# Designing a minibinder against a putative pre-16S rRNA nuclease

The target is a putative pre-16S rRNA nuclease from Alphaproteobacteria.

Target sequence: MANIAIEEIAAVLAEGQVVAGLDLGTKTIGVAVSDQRLSLASPRPVIRRTKFTADAEALLGLLKKENAGAIVLGLPLNMDGTEGPRAQATRAFARNLAQKTAIPITFWDERLSTVAAERSLLERDVSRAKRADRIDSAAAAFILQGVLDRIYSAGM

Starting binder sequence: MTVLEQIYEIVKKAKSPEDAERRFEEFLRKNLSKSKDGRLGGNTPRFILHMFKVALYIFFDVSQ

Here is the predicted structure of the unmutated complex.
Amino acid sequence: MANIAIEEIAAVLAEGQVVAGLDLGTKTIGVAVSDQRLSLASPRPVIRRTKFTADAEALLGLLKKENAGAIVLGLPLNMDGTEGPRAQATRAFARNLAQKTAIPITFWDERLSTVAAERSLLERDVSRAKRADRIDSAAAAFILQGVLDRIYSAGM
Amino acid sequence: MTVLEQIYEIVKKAKSPEDAERRFEEFLRKNLSKSKDGRLGGNTPRFILHMFKVALYIFFDVSQ
């Protein structure tokens, strides 16, 4: 669907809708959703990737249940701002998803967040929990929180 | 030790989500009262709360 700017997210949401954040991995899609005030991101269970059509159906079902009105997809750019295979795969996923939903999709430059450092810490210190899936959803929550903080700052 | 590391240690050592909440409130009270701009280690109060909520999710499967 529509390619929107981060600053446009608040304007495209209907009353009561939330924002979803995604961390696209090779085996999972990390998912997070905002509260209605666009203040705090919370993780949701991952979607295990199989085939795109099944993955999109599961994702859009979850987003409908959560009343999401915008999707933010983390974009894993190289540090010099160029796109590698992961970023290209992310854009391809977004194009395919846009064919199946009217929900606006935007990207968040992962260089603007501390998600890599946070993921590294979690992987080192979360062995007691033994929940790799929770780490993937936590990454989505950190991505989405960066977006929410940007929206808050822009509204000041 | 970073603020993120401190928050994760608090939650990791807690006996329950309620215990983690009490410890986190104590951490905030001790540290934020000394801060002139409300930040800890460059982090806003909103992001600090977010870190805590994520830690609860990871260690106790608690979601909001």

All structures and outcomes below are computed predictions, and none has been checked by experiment.

## Helix 3 and its surroundings

Round 1 makes the substitution V54M, and predicted binding is unchanged. The binder's Val54 rests against target Ala138 and Phe142, and the longer methionine also reaches Pro43 and Ala141. Meanwhile binder His50 loses its hydrogen bond to target Gln145, which may offset the wider reach. The starting design remains the parent.

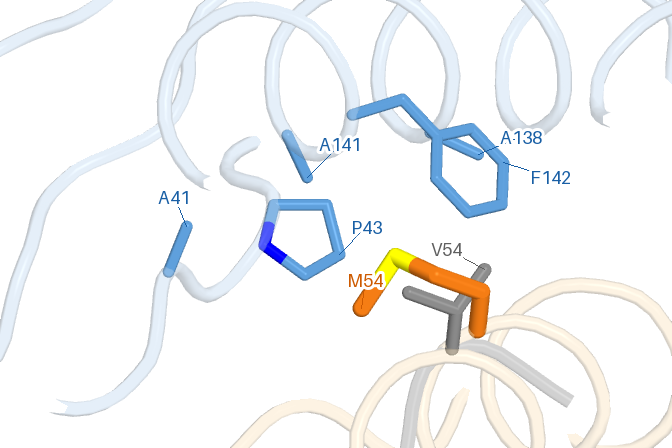
V54M near target Pro43, Ala138, Ala141 and Phe142, with the old side chain gray, the new one orange and target residues blue. These views use one predicted model apiece and draw its polar contacts as dashes; the text goes by what most predictions agree on, which may be fewer bonds.

In round 2, K12Q, R46K and Y57F together leave predicted binding unchanged. Binder position 12 only grazes target Asp125 either way. Lys46 preserves the arginine's salt bridge to target Asp149 and hydrogen bond to the Ser39 backbone, but loses contact with Tyr152. Phe57 keeps the tyrosine's target neighbors, Pro43, Arg134 and Ser137, and adds Arg44. These conservative substitutions are not retained.

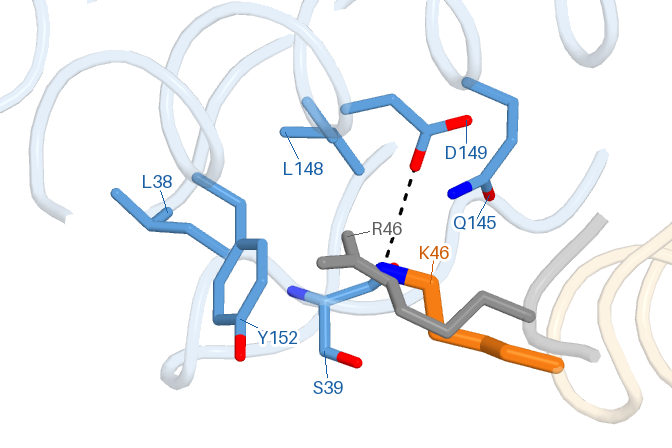
R46K beside target Ser39, Asp149 and Tyr152.

Round 3 pairs I58V with F59L, and predicted binding improves. The smaller Val58 gives up target Val126 and Ala138 but keeps Leu122, Ile135 and a backbone hydrogen bond to Arg134. Position 59 trades target Val126 for Arg131. Less bulk may let the helix settle differently, since binder Met51 now meets target Phe142, but neither substitution can be credited alone. Both enter the new parent.

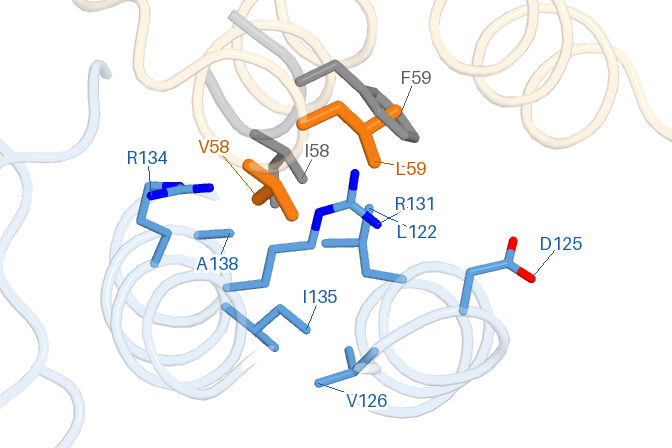
I58V and F59L among target Leu122, Val126, Arg131, Arg134 and Ile135.

## Aromatic sites on helices 1 and 3

Predicted binding is reduced by Y8K in round 4. On helix 1, binder Tyr8 lies against target Leu121 and Leu122 and hydrogen-bonds to Asp125. Lysine still touches Leu122, and forms a salt bridge to Asp125 and a hydrogen bond to the Leu121 backbone. These exposed polar interactions probably cannot replace a broad ring covering the leucines. Tyr8 stays.

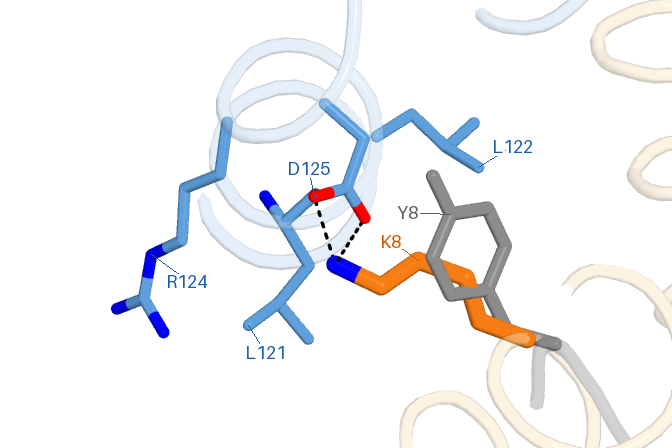
Y8K beside target Leu121, Leu122 and Asp125.

Round 5 introduces H50F, which improves predicted binding. The binder's His50, on helix 3, sits among target Ala41, Ala141, Phe142 and Gln145, hydrogen-bonding to Gln145 and the Ala41 backbone. Phenylalanine fills the same site without those bonds. The largely nonpolar pocket seems to favor a hydrophobic ring, which costs less to remove from water. Phe50 is carried forward.

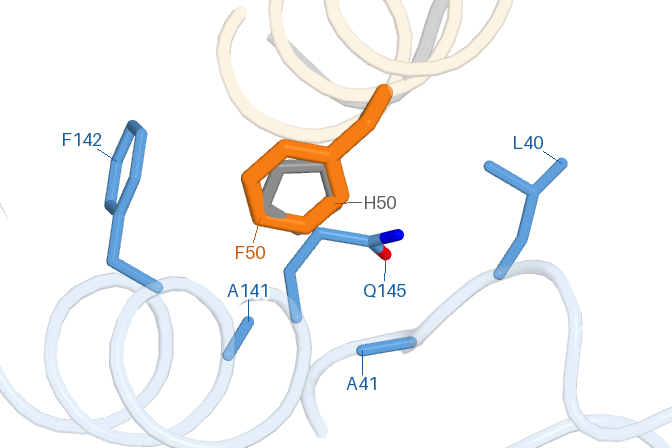
H50F among target Ala41, Ala141, Phe142 and Gln145.

## The two ends of the binder

With L4E, D61G and S63E in round 6, predicted binding is improved. Binder Glu4 loses the leucine's contact with target Leu121 and puts a negative charge beside Glu118, which looks unfavorable. In the C-terminal loop, Gly61 largely withdraws from target Arg134, Glu63 meets Pro45, and Gln64 gains a backbone hydrogen bond to Arg44. A repositioned tail may account for the gain, though the round does not separate the substitutions. All three join the parent.

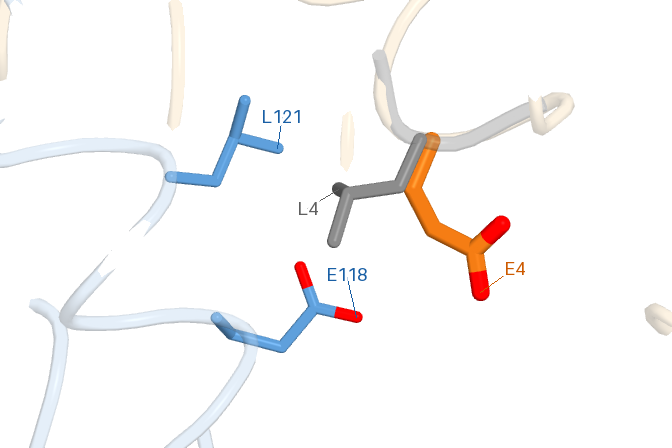
L4E next to target Glu118 and Leu121.

## The target helix from Glu118 to Asp125

Round 7 tries M51F, with no appreciable change in predicted binding. Binder Met51 already touches target Phe142, and the ring keeps that contact while extending to Glu118. Nonpolar surface against a charged side chain may be worth little. The parent keeps Met51.

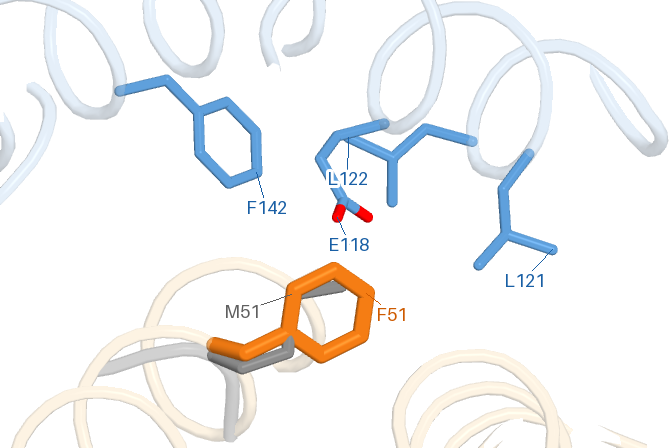
M51F near target Glu118 and Phe142.

Predicted binding is also unchanged by K12M in round 8. Lysine and methionine both lie against target Asp125, so this binder position appears not to depend on its positive charge. Lys12 remains.

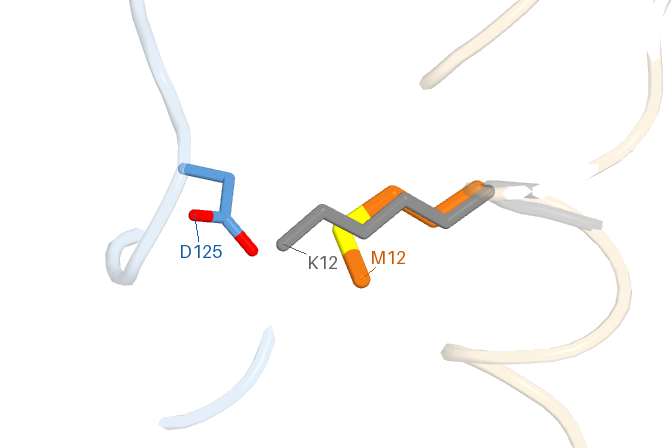
K12M beside target Asp125.

The charge reversal E5K, in round 9, leaves predicted binding about where it was. Binder Glu5 touches target Leu121 and forms a salt bridge with Arg124. Lysine keeps the leucine contact but sets like charges close together. The tolerance suggests that water screens this pair, or that the flexible side chains can move apart. Glu5 is kept.

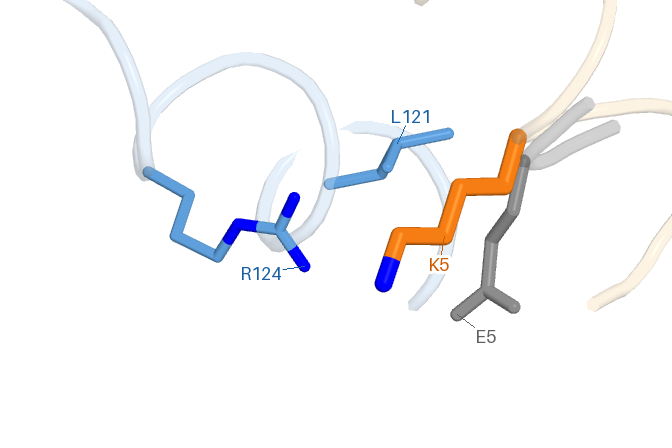
E5K beside target Leu121 and Arg124.

In round 10, E4F improves predicted binding. Binder Glu4 touches only the like-charged target Glu118, whereas phenylalanine also reaches Leu121, Leu122 and Phe142, spanning a hydrophobic patch shared by two target helices. Nearby, binder Tyr8 regains its hydrogen bond to Asp125. Burying the patch and removing the repulsion probably both help. Phe4 becomes part of the parent.

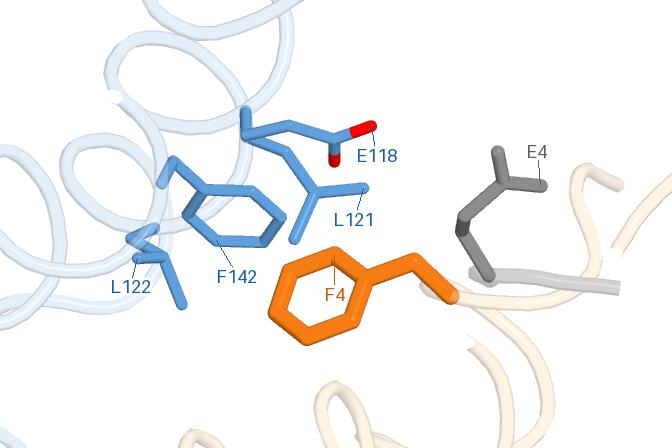
E4F among target Glu118, Leu121, Leu122 and Phe142.

## The hydrophobic face and the binder's scaffold

Round 11 combines F50M, Y57W and L59F, and predicted binding is unchanged. Binder Met50 touches the same pocket residues as phenylalanine. Trp57 spreads onto target Arg44 and Pro45, and its hydrogen bond goes to the backbone of Arg134 instead of Arg44. Phe59 lies against target Arg131, which leucine only brushed, and adds a backbone hydrogen bond. Gains and losses could be cancelling, and the parent stands.

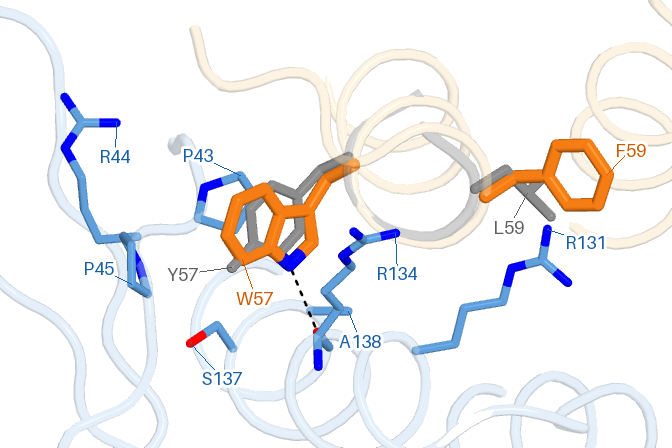
Y57W and L59F near target Pro43, Arg44, Pro45, Arg131 and Arg134.

F4E and L28F reduce predicted binding in round 12. Glu4 abandons the hydrophobic patch and again faces target Glu118, while binder Phe47 loses touch with target Phe142 and Gln145. Position 28, on binder helix 2, has no lasting target contact in either form. Given round 10, losing Phe4 is the likely cause, although Phe28 could also affect the fold. Both substitutions are discarded.

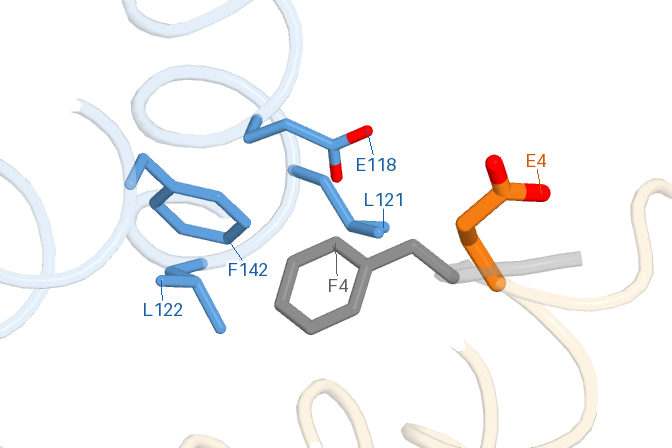
F4E near target Glu118, Leu121, Leu122 and Phe142.

Round 13 brings S33A and L40I, and predicted binding holds steady. Both positions lie in a binder loop and make no consistent contact with the target before or after, which fits the neutral result. Neither is adopted.

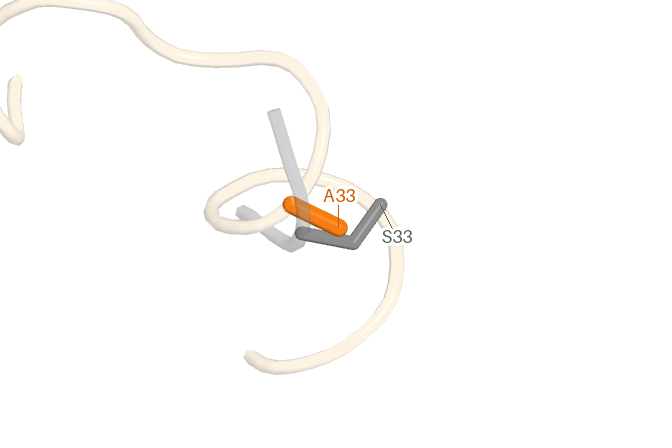
S33A, with no target residue close enough to be drawn.

## Around target Phe142 and the rim

In round 14, L40I, F47Y and E63S leave predicted binding unchanged. Binder position 40 again stays clear of the target. Tyr47 keeps target Gln145 but loses Phe142, which binder Val54 picks up. Ser63 exchanges contact with target Pro45 for hydrogen bonds to Arg44 and the Pro43 backbone. The trades appear roughly even, and the parent is retained.

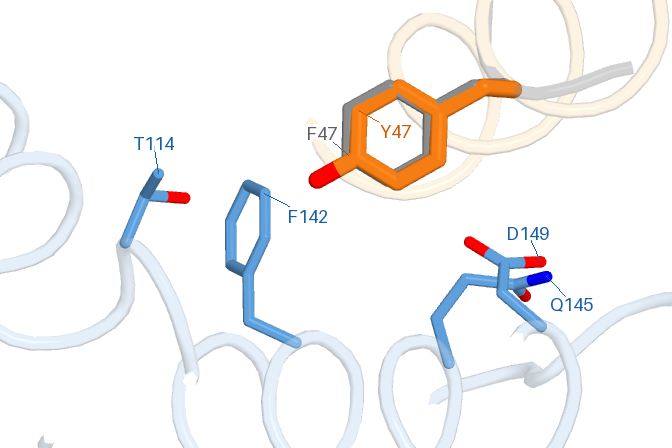
F47Y near target Phe142 and Gln145.

Predicted binding is no different with K12R in round 15. Binder Lys12 forms a salt bridge with target Asp125 in this parent, and arginine reproduces it. As with glutamine and methionine earlier, the position seems permissive. Lysine stays.

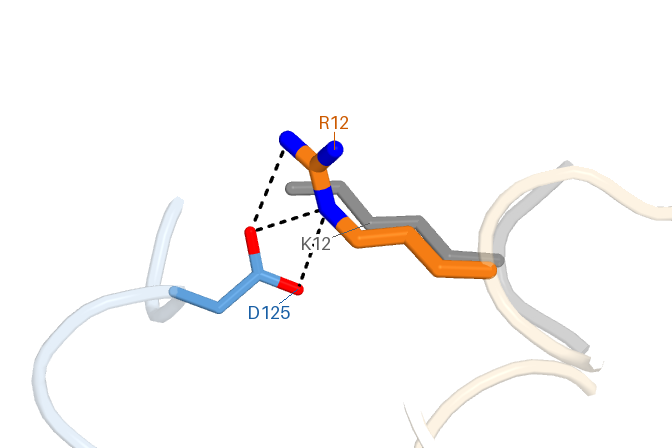
K12R beside target Asp125.

Round 16 tests M51L, and predicted binding is unchanged. Binder Met51 has no persistent target contact in this parent. Leucine reaches target Phe142, as does binder Val54, but Phe47 loses it, so coverage of that ring may simply be redistributed. The substitution is not kept.

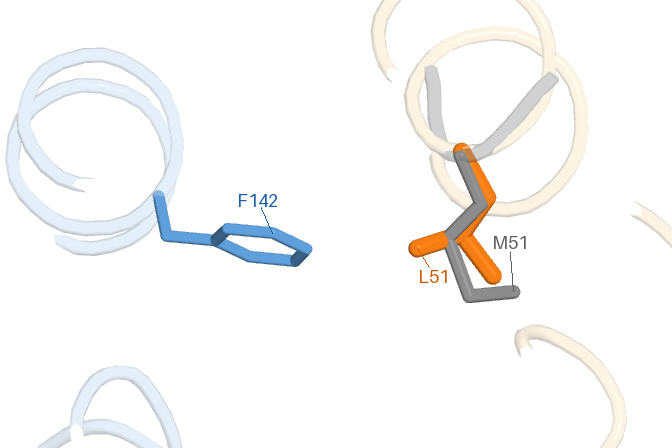
M51L near target Phe142.

## What the predictions favor

The best design is the parent from round 10, which differs from the start by L4F, H50F, I58V, F59L, D61G and S63E. Its predicted binding is greatly improved over the start, and its interface is modelled with confidence.

Final binder sequence: MTVFEQIYEIVKKAKSPEDAERRFEEFLRKNLSKSKDGRLGGNTPRFILFMFKVALYVLFGVEQ

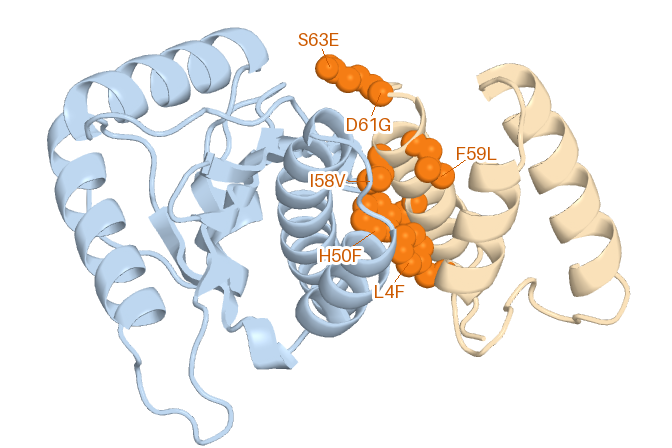
The final complex, with the target pale blue, the binder pale orange and side chains that differ from the start as orange spheres.

The predictions favor hydrophobic coverage of the target surface around Leu121, Leu122 and Phe142. The clearest evidence comes from single substitutions: phenylalanine is preferred to glutamate at binder position 4, tyrosine to lysine at 8, and phenylalanine to histidine at 50, in the pocket lined by target Ala41, Ala141, Phe142 and Gln145. Methionine at 50 is tolerated in combination with other changes.

Binder Phe47, Val54 and Val58 extend this nonpolar face. An aromatic residue at 57 lies between target Pro43 and Arg134, and a basic residue at 46 pairs with target Asp149. The smaller side chains at 58 and 59, and the tail with Gly61 and Glu63, are supported only as parts of combinations.

The main thing to avoid is replacing the rings at binder positions 4 and 8 with charged side chains, even when a salt bridge results. Changing the charge at 5 or 12, or the hydrophobic side chain at 51 or 54, brings little predicted benefit.